Fitting a nanobody to a helical face of Complexin-2

How does a protein grip a surface that is oily in some places and charged in others? That was the problem posed by this target, a Eubacterium sequence annotated as Complexin-2. Its mostly helical site mixed nonpolar side chains with acids and bases, so a binder had to cover the former without stranding the latter away from water.

The target sequence was: MNKFITVYNIMLFVWHAVSEYKDRDISDDAVCEEMVRELNGICRAYPEEHEKSLVRTIATAIMEYIYEK

The starting nanobody was: QVQLQESGGGLVQAGGSLRLSCAASGGSISRYVVGWFRQAPGKEREFVAASSSSGGSTYYADSVRGRFTISRDNAKNTVYLEMNSLKPEDTAVYYCAADWGIVGTPYSESFYRFWGQGTQVTVSS

Structure prediction before any mutation:
């Protein structure tokens, strides 16, 4: 598979998952766990370790920017 | 950002017990997977135990299973490591670490973004 397409799709899936929570209160532990579980679920489509690492890196960076000070 | 500080280390005789605390400030620990690692002199830092954010899943290195217990008290913003039946080989600097836990394994150092400064545990024979 073309690596540029893979990067685009991972970014799209991560964005979609995080954006579902833009109006939710993730200080509620149950909501936060749901979001993290959805982000982890993206890896079902990406079995290679380098792809999983990319999902983690992108998702963590976005969460850090949005939710950490 | 969250900051972590370990406490409760010290000198203890073989067979004794000790409880380490990992207190968080600047953020809530309830959102993070928390792990404990240790590093003995001249050795690589190794995984000891970890607790999921909810506390529903706990993980232990084989060398400590049955002797150490990880627990958390989210109301006190603190995670604990109870160490029983201590052996001289448990002598190390113990570190707590935290992360959201997005992808990866809690056994790996690279899983964790935030680290404490460490507390010395010394087990004499």
């Amino acid at each position: 598979m073309n690596k540029f397409i893979t990067v685009y799709n991972i970014m799209l899936f991560v964005w979609h998952a995080v954006s579902e929570y833009k109006d939710r209160d993730i200080s509620d532990d149950a909501v936060c766990e749901e979001m993290v579980r959805e982000l982890n679920g993206i890896c079902r489509a990406y079995p290679e370790e380098h792809e999983k690492s990319l999902v983690r890196t992108i998702a963590t960076a976005i969460m850090e920017y949005i939710y950490e000070k | 950002q969250v900051q972590l500080q370990e406490s409760g280390g010290g000198l203890v005789q073989a067979g004794g017990s000790l409880r380490l605390s990992c207190a968080a400030s600047g953020g809530s620990i309830s959102r993070y997977v928390v792990g404990w690692f240790r590093q003995a002199p001249g050795k690589e830092r190794e995984f000891v135990a970890a607790s999921s954010s909810s506390g529903g899943s706990t993980y232990y290195a084989d060398s400590v299973r049955g002797r150490f217990t990880i627990s958390r008290d989210n109301a006190k913003n603190t995670v604990y490591l109870e160490m029983n039946s201590l052996k001289p080989e448990d002598t190390a600097v113990y570190y707590c670490a935290a992360d959201w836990g997005i992808v990866g394994t809690p056994y790996s150092e690279s899983f964790y973004r935030f680290w404490g400064q460490g507390t010395q545990v010394t087990v004499s024979s």

Positions are numbered straight along each chain, not by an antibody scheme. Every structure and outcome here was computed, and none was tested at the bench. Each mutant was built on, and compared with, the best design so far, which I will call the reference.

We begin with T to D at position 105, in the binder's CDR3 loop, where threonine had no stable contact with the target. Our model estimated that the mutation left binding about the same. The aspartate found no partner either, which probably explains the indifference, and the reference stood.

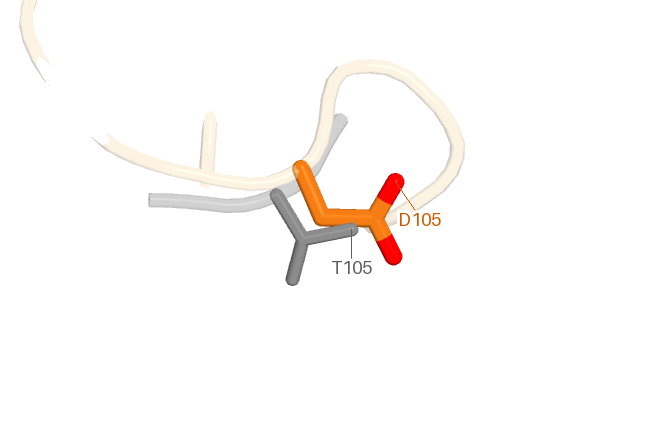
T to D at position 105, with no target residue near enough to draw; close-ups show old side chains in gray, new ones in orange and target residues in blue. Only one of the repeated predictions is pictured each time, with dashes for its possible hydrogen bonds; the text counts only contacts that most of the models share.

The next mutant combined S to G at position 53, W to F at 100, G to D at 101 and F to D at 111. On the target, the serine had grazed E33 and the glycine V36 and N40, while the phenylalanine's backbone hydrogen-bonded to R56. The tryptophan had rested against I26, C32, M63 and Y67 and hydrogen-bonded to E68. Following these mutations, the binder was predicted to hold far less tightly. It could not be placed reliably, and no single mutation could be blamed.

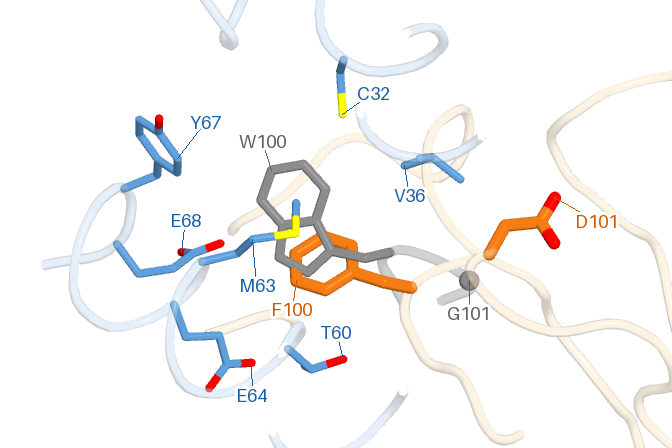
W to F at position 100 and G to D at 101, with target residues including C32, V36, M63 and Y67.

Another set comprised S to Q at position 30, Y to F at 32, D to T at 99 and G to F at 101. The serine and glycine had only brushed the target, but the tyrosine hydrogen-bonded to its E68 and the aspartate formed a salt bridge with its R56. The computed verdict was much worse binding, with no dependable arrangement. Losing the hydroxyl and the charge may have mattered, though neither was tested alone.

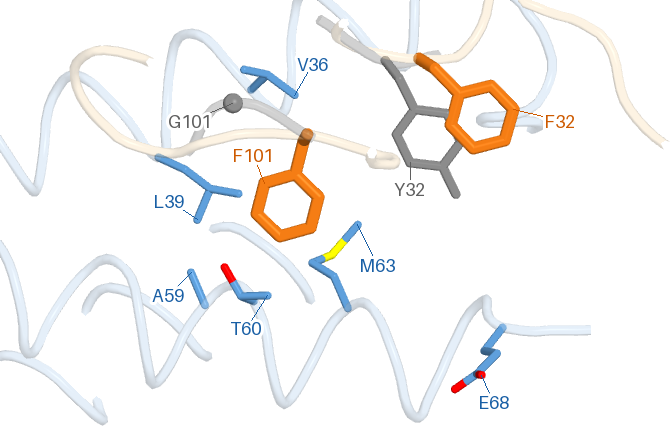
G to F at position 101 and Y to F at 32, with target residues including V36, L39, M63 and E68.

Then came W to H at position 100 by itself, replacing the ring that spanned the target's I26, C32, M63 and Y67. Per the model, this probably lowered affinity sharply. No convincing complex emerged. Histidine is smaller and more polar, and presumably could not cover that oily patch.

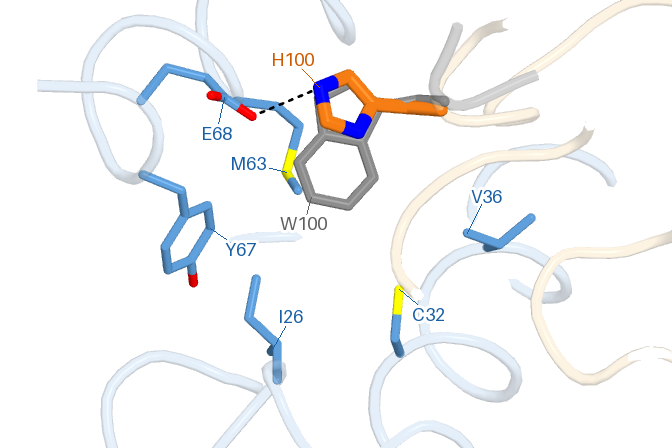
W to H at position 100, with the target's I26, C32, V36, M63, Y67 and E68.

Next door, G to R at position 101 replaced the glycine that skimmed the target's V36 and N40. Our model estimated that binding fell steeply, and the docking became uncertain. A long, positive side chain may have been unwelcome so near the target's R56.

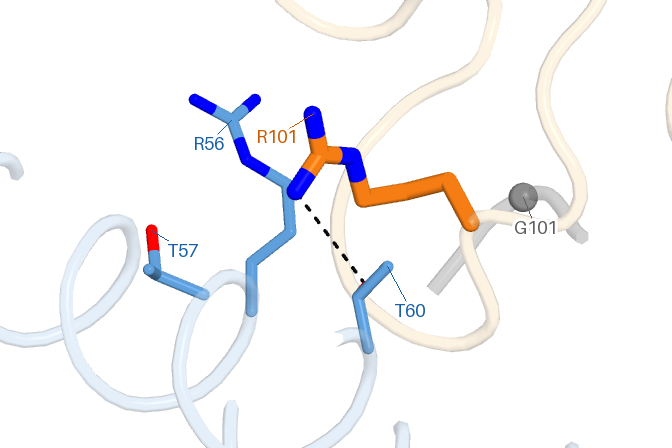
G to R at position 101, with the target's R56, T57 and T60.

Now consider S to G at position 53, S to T at 57, G to D at 101 and V to I at 103. The CDR2 serines and the glycine had made little or no contact. The valine had leaned on the target's C43, K52 and R56, its backbone hydrogen-bonding to N40 and R56. With these mutations, the binder was expected to hold more tightly, and it became the reference. Both new CDR3 residues made backbone hydrogen bonds to the target's N40, and the isoleucine settled against N40, C43 and R44. The CDR2 positions had no steady partner. In CDR1, S28 gained a hydrogen bond to the target's D29 and R31 one to its I26 backbone, while Y32 let go of E68. Credit belonged to the set as a whole. Still, G53 and D101 were evidently tolerable here, which cast suspicion on the earlier mutations at 100 and 111.

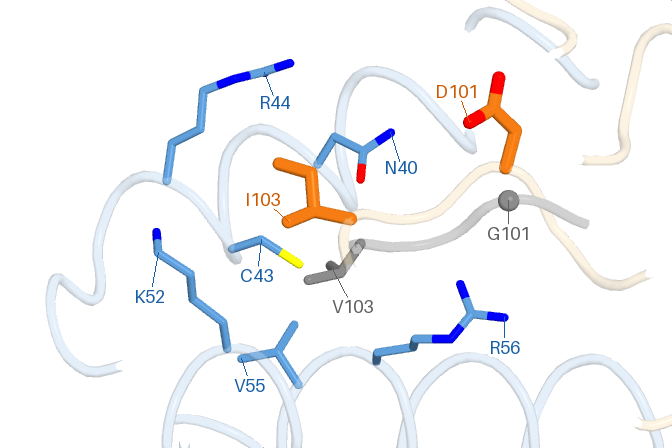
V to I at position 103 and G to D at 101, with target residues including N40, C43, R44 and R56.

What about R to A at position 113? This CDR3 arginine had formed salt bridges with the target's E64 and E68. The prediction was better binding, and the mutant became the reference. Alanine scarcely reached E64, but the binder's Y32 regained its hydrogen bond to E68, and the backbone of its V2 made another. Exposed salt bridges often repay little of the cost of shedding water, and removing the arginine may have opened E68 to other partners.

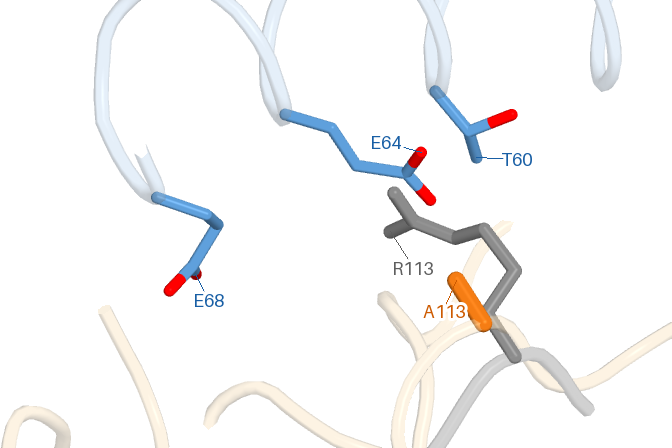
R to A at position 113, with the target's T60, E64 and E68.

In CDR1, S to K at position 30 replaced a serine that by now hydrogen-bonded to the target's D29. Per the model, affinity probably dropped a long way, and the binder had no trustworthy placement. Lysine offered a complementary charge, but the spot apparently suited a short hydroxyl better than a long chain.

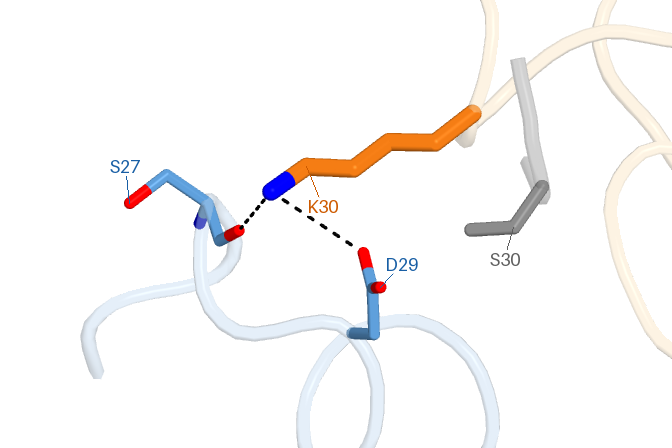
S to K at position 30, with the target's S27 and D29.

Back in CDR3, I to N at position 102 replaced a side chain nestled among the target's V36, L39, R56, T60 and M63, with a backbone hydrogen bond to R56. Our model estimated that binding was greatly diminished. It found no credible complex, likely because an amide sat poorly in a largely nonpolar hollow.

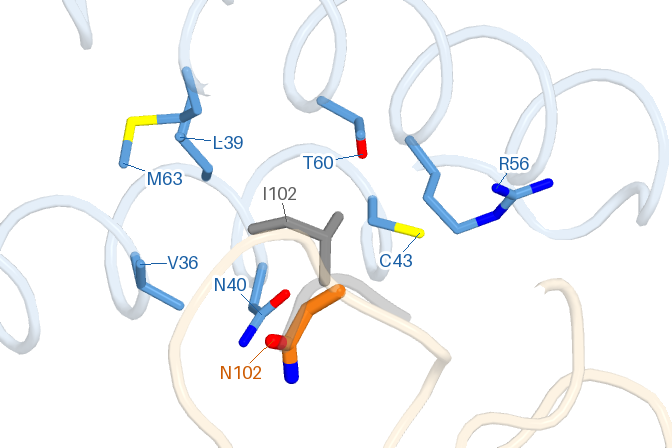
I to N at position 102, with target residues including V36, L39, R56 and M63.

I to R at position 102 replaced the same isoleucine, in the same surroundings. Following this mutation, the binder was expected to hold far less tightly, again without a settled position. Burying a charge beside the target's R56 would be costly, so both results suggested a need for hydrocarbon.

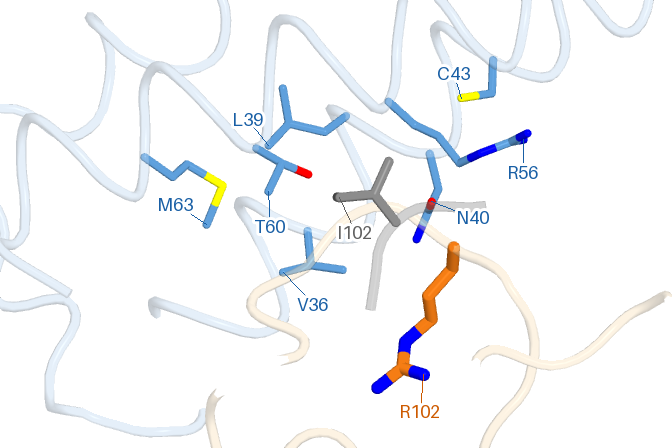
I to R at position 102, with target residues including V36, L39, R56 and M63.

At the end of CDR3, F to P at position 114 removed a ring that lay against the target's E64 and E68. The computed assessment was much worse binding, with the complex left in doubt. Proline supplies little surface and may also have distorted the backbone.

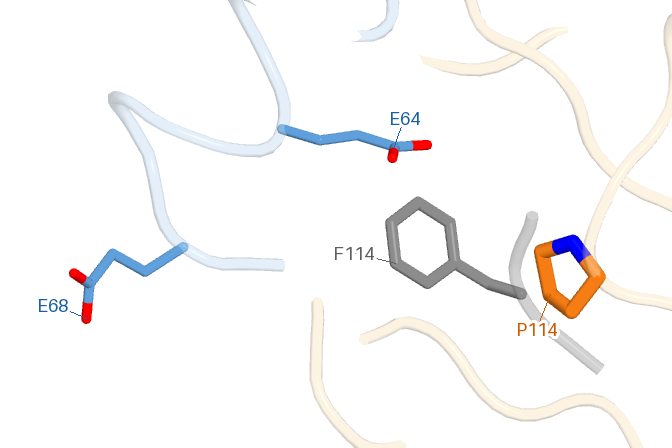
F to P at position 114, with the target's E64 and E68.

F to L at position 114 exchanged that ring, and its contact with those glutamates, for a branched chain. Per the model, this probably cut affinity severely. Leucine made no lasting contact, and the binder's V2 and S28 lost their hydrogen bonds to the target's E68 and D29. Nonpolar character alone seemed insufficient, and the ring's reach or flatness probably counted.

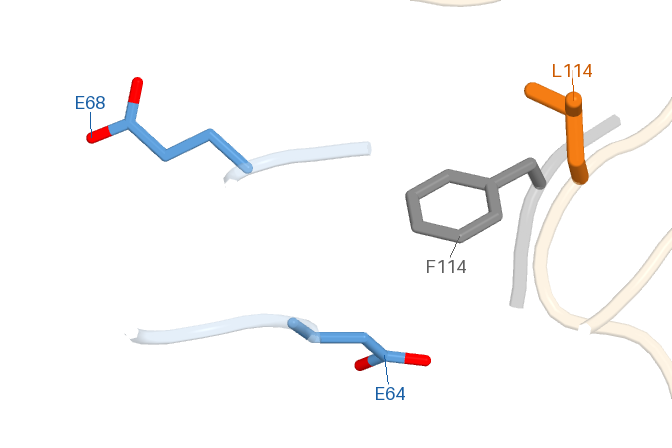
F to L at position 114, with the target's E64 and E68.

T to D at position 105 then returned on the current reference, where the threonine still had no steady partner. Our model estimated that it boosted binding, and it was carried forward. The aspartate itself stayed unengaged, while the binder's R31 gained a salt bridge to the target's E68 and its Y32 lay less closely on that glutamate. The contacts did not explain this distant effect, but a mutation that was neutral in one background had scored well in another.

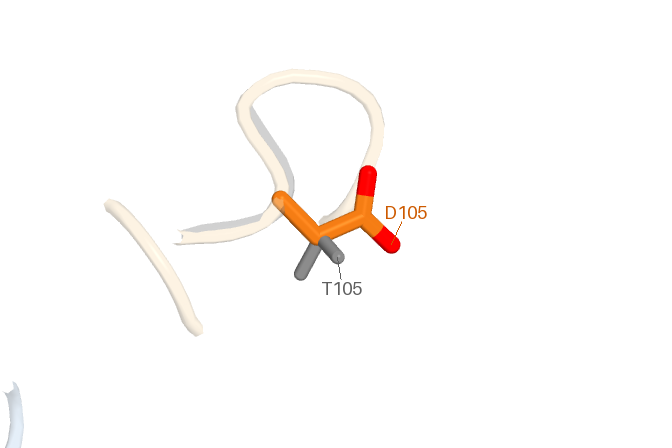
T to D at position 105, with no target residue within drawing range.

Another mutant joined Y to S at position 32, D to N at 99, I to D at 102 and A to N at 113. On the target, the tyrosine had hydrogen-bonded to E68, the aspartate had paired with R56 while lying near the like-charged E64, the isoleucine had filled the hollow, and the alanine had grazed E64. This binder was predicted to hold far less tightly, and could not be positioned with confidence. An acid at 102 was a plausible cause, though it was not isolated.

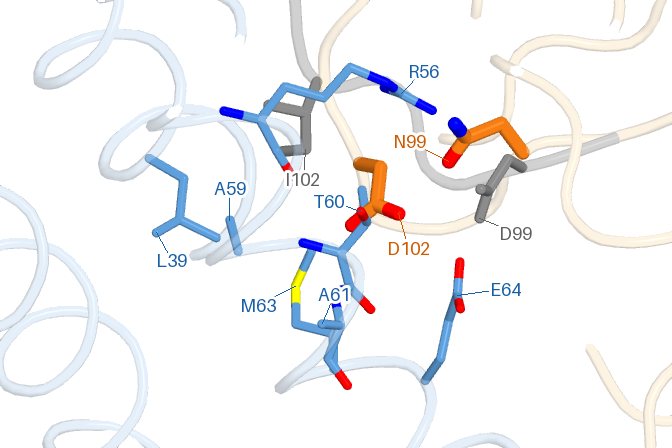
I to D at position 102 and D to N at 99, overlaid on the reference's pose, with target residues including L39, R56, M63 and E64.

I to P at position 103 replaced the residue that met the target's C43 and R44 and hydrogen-bonded through its backbone to N40. The forecast was much poorer binding, with no reliable fit. Proline lacks a backbone NH and restricts the loop, either of which could have broken the link to N40.

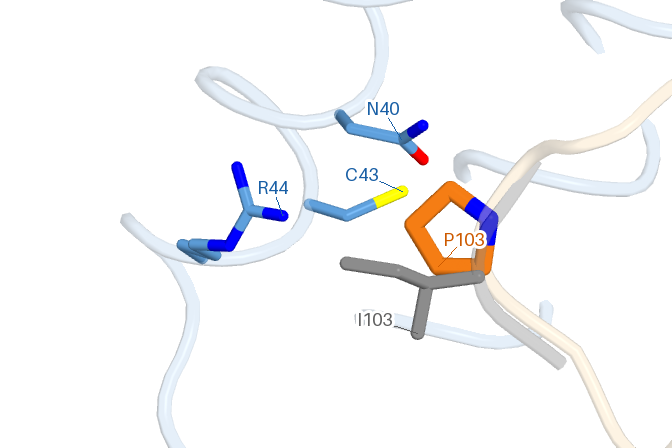
I to P at position 103, overlaid on the reference's pose, with the target's N40, C43 and R44.

Take also R to W at position 31, Y to H at 32, W to N at 100 and F to H at 114. The arginine had engaged the target's I26, C32 and E68, and the tyrosine its E68. The tryptophan had covered its C32, M35, V36, M63 and Y67, and the phenylalanine its E64 and E68. Per the model, affinity probably fell drastically, leaving no clear binding mode. Blame could not be divided, although positions 100 and 114 had each proved sensitive alone.

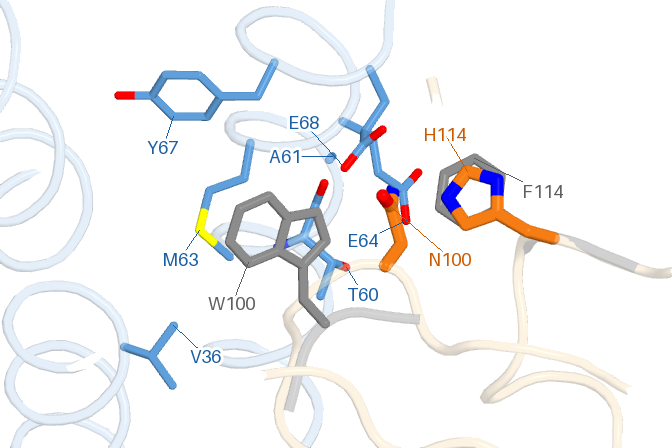
W to N at position 100 and F to H at 114, overlaid on the reference's pose, with target residues including V36, M63, Y67 and E68.

The best design therefore carried G53, T57, D101, I103, D105 and A113. It was predicted to bind far better than the starting nanobody, through a confidently modelled interface.

Its sequence was: QVQLQESGGGLVQAGGSLRLSCAASGGSISRYVVGWFRQAPGKEREFVAASSGSGGTTYYADSVRGRFTISRDNAKNTVYLEMNSLKPEDTAVYYCAADWDIIGDPYSESFYAFWGQGTQVTVSS

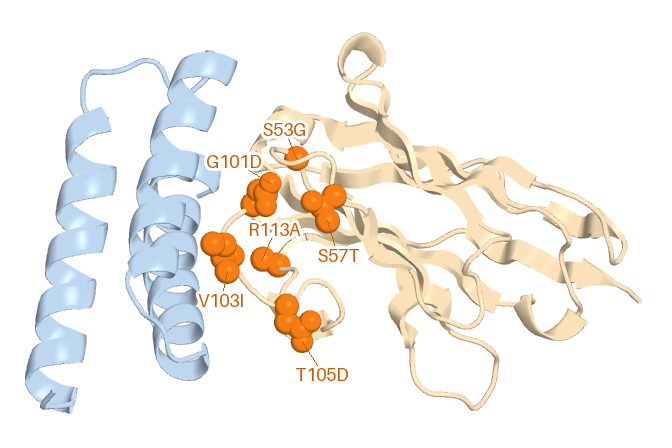
The final complex, with the target in pale blue, the binder in pale orange and side chains that differ from the start as orange spheres.

So what did this target want? The predictions favored a nonpolar core in CDR3, with tryptophan at 100 over the target's C32, M35, V36, M63 and Y67, and isoleucine at 102 between its V36, L39 and M63. Around that core, the binder's backbone hydrogen-bonded to the target's N40 from positions 101 and 103, and to R56 from 100, 102 and 111. The favored design also paired aspartate 99 with R56 and set a branched side chain at 103 against C43 and R44.

At the rim, the predictions favored a short hydroxyl at 30 for the target's D29, phenylalanine at 114 across E64 and E68, and a small residue at 113, with the binder's V2, R31 and Y32 attending to E68. They argued against polar replacements at 100 or 102, proline at 103 or 114, leucine at 114, and long basic side chains at 30 or 101, even where an opposite charge lay close by, as it did at 30.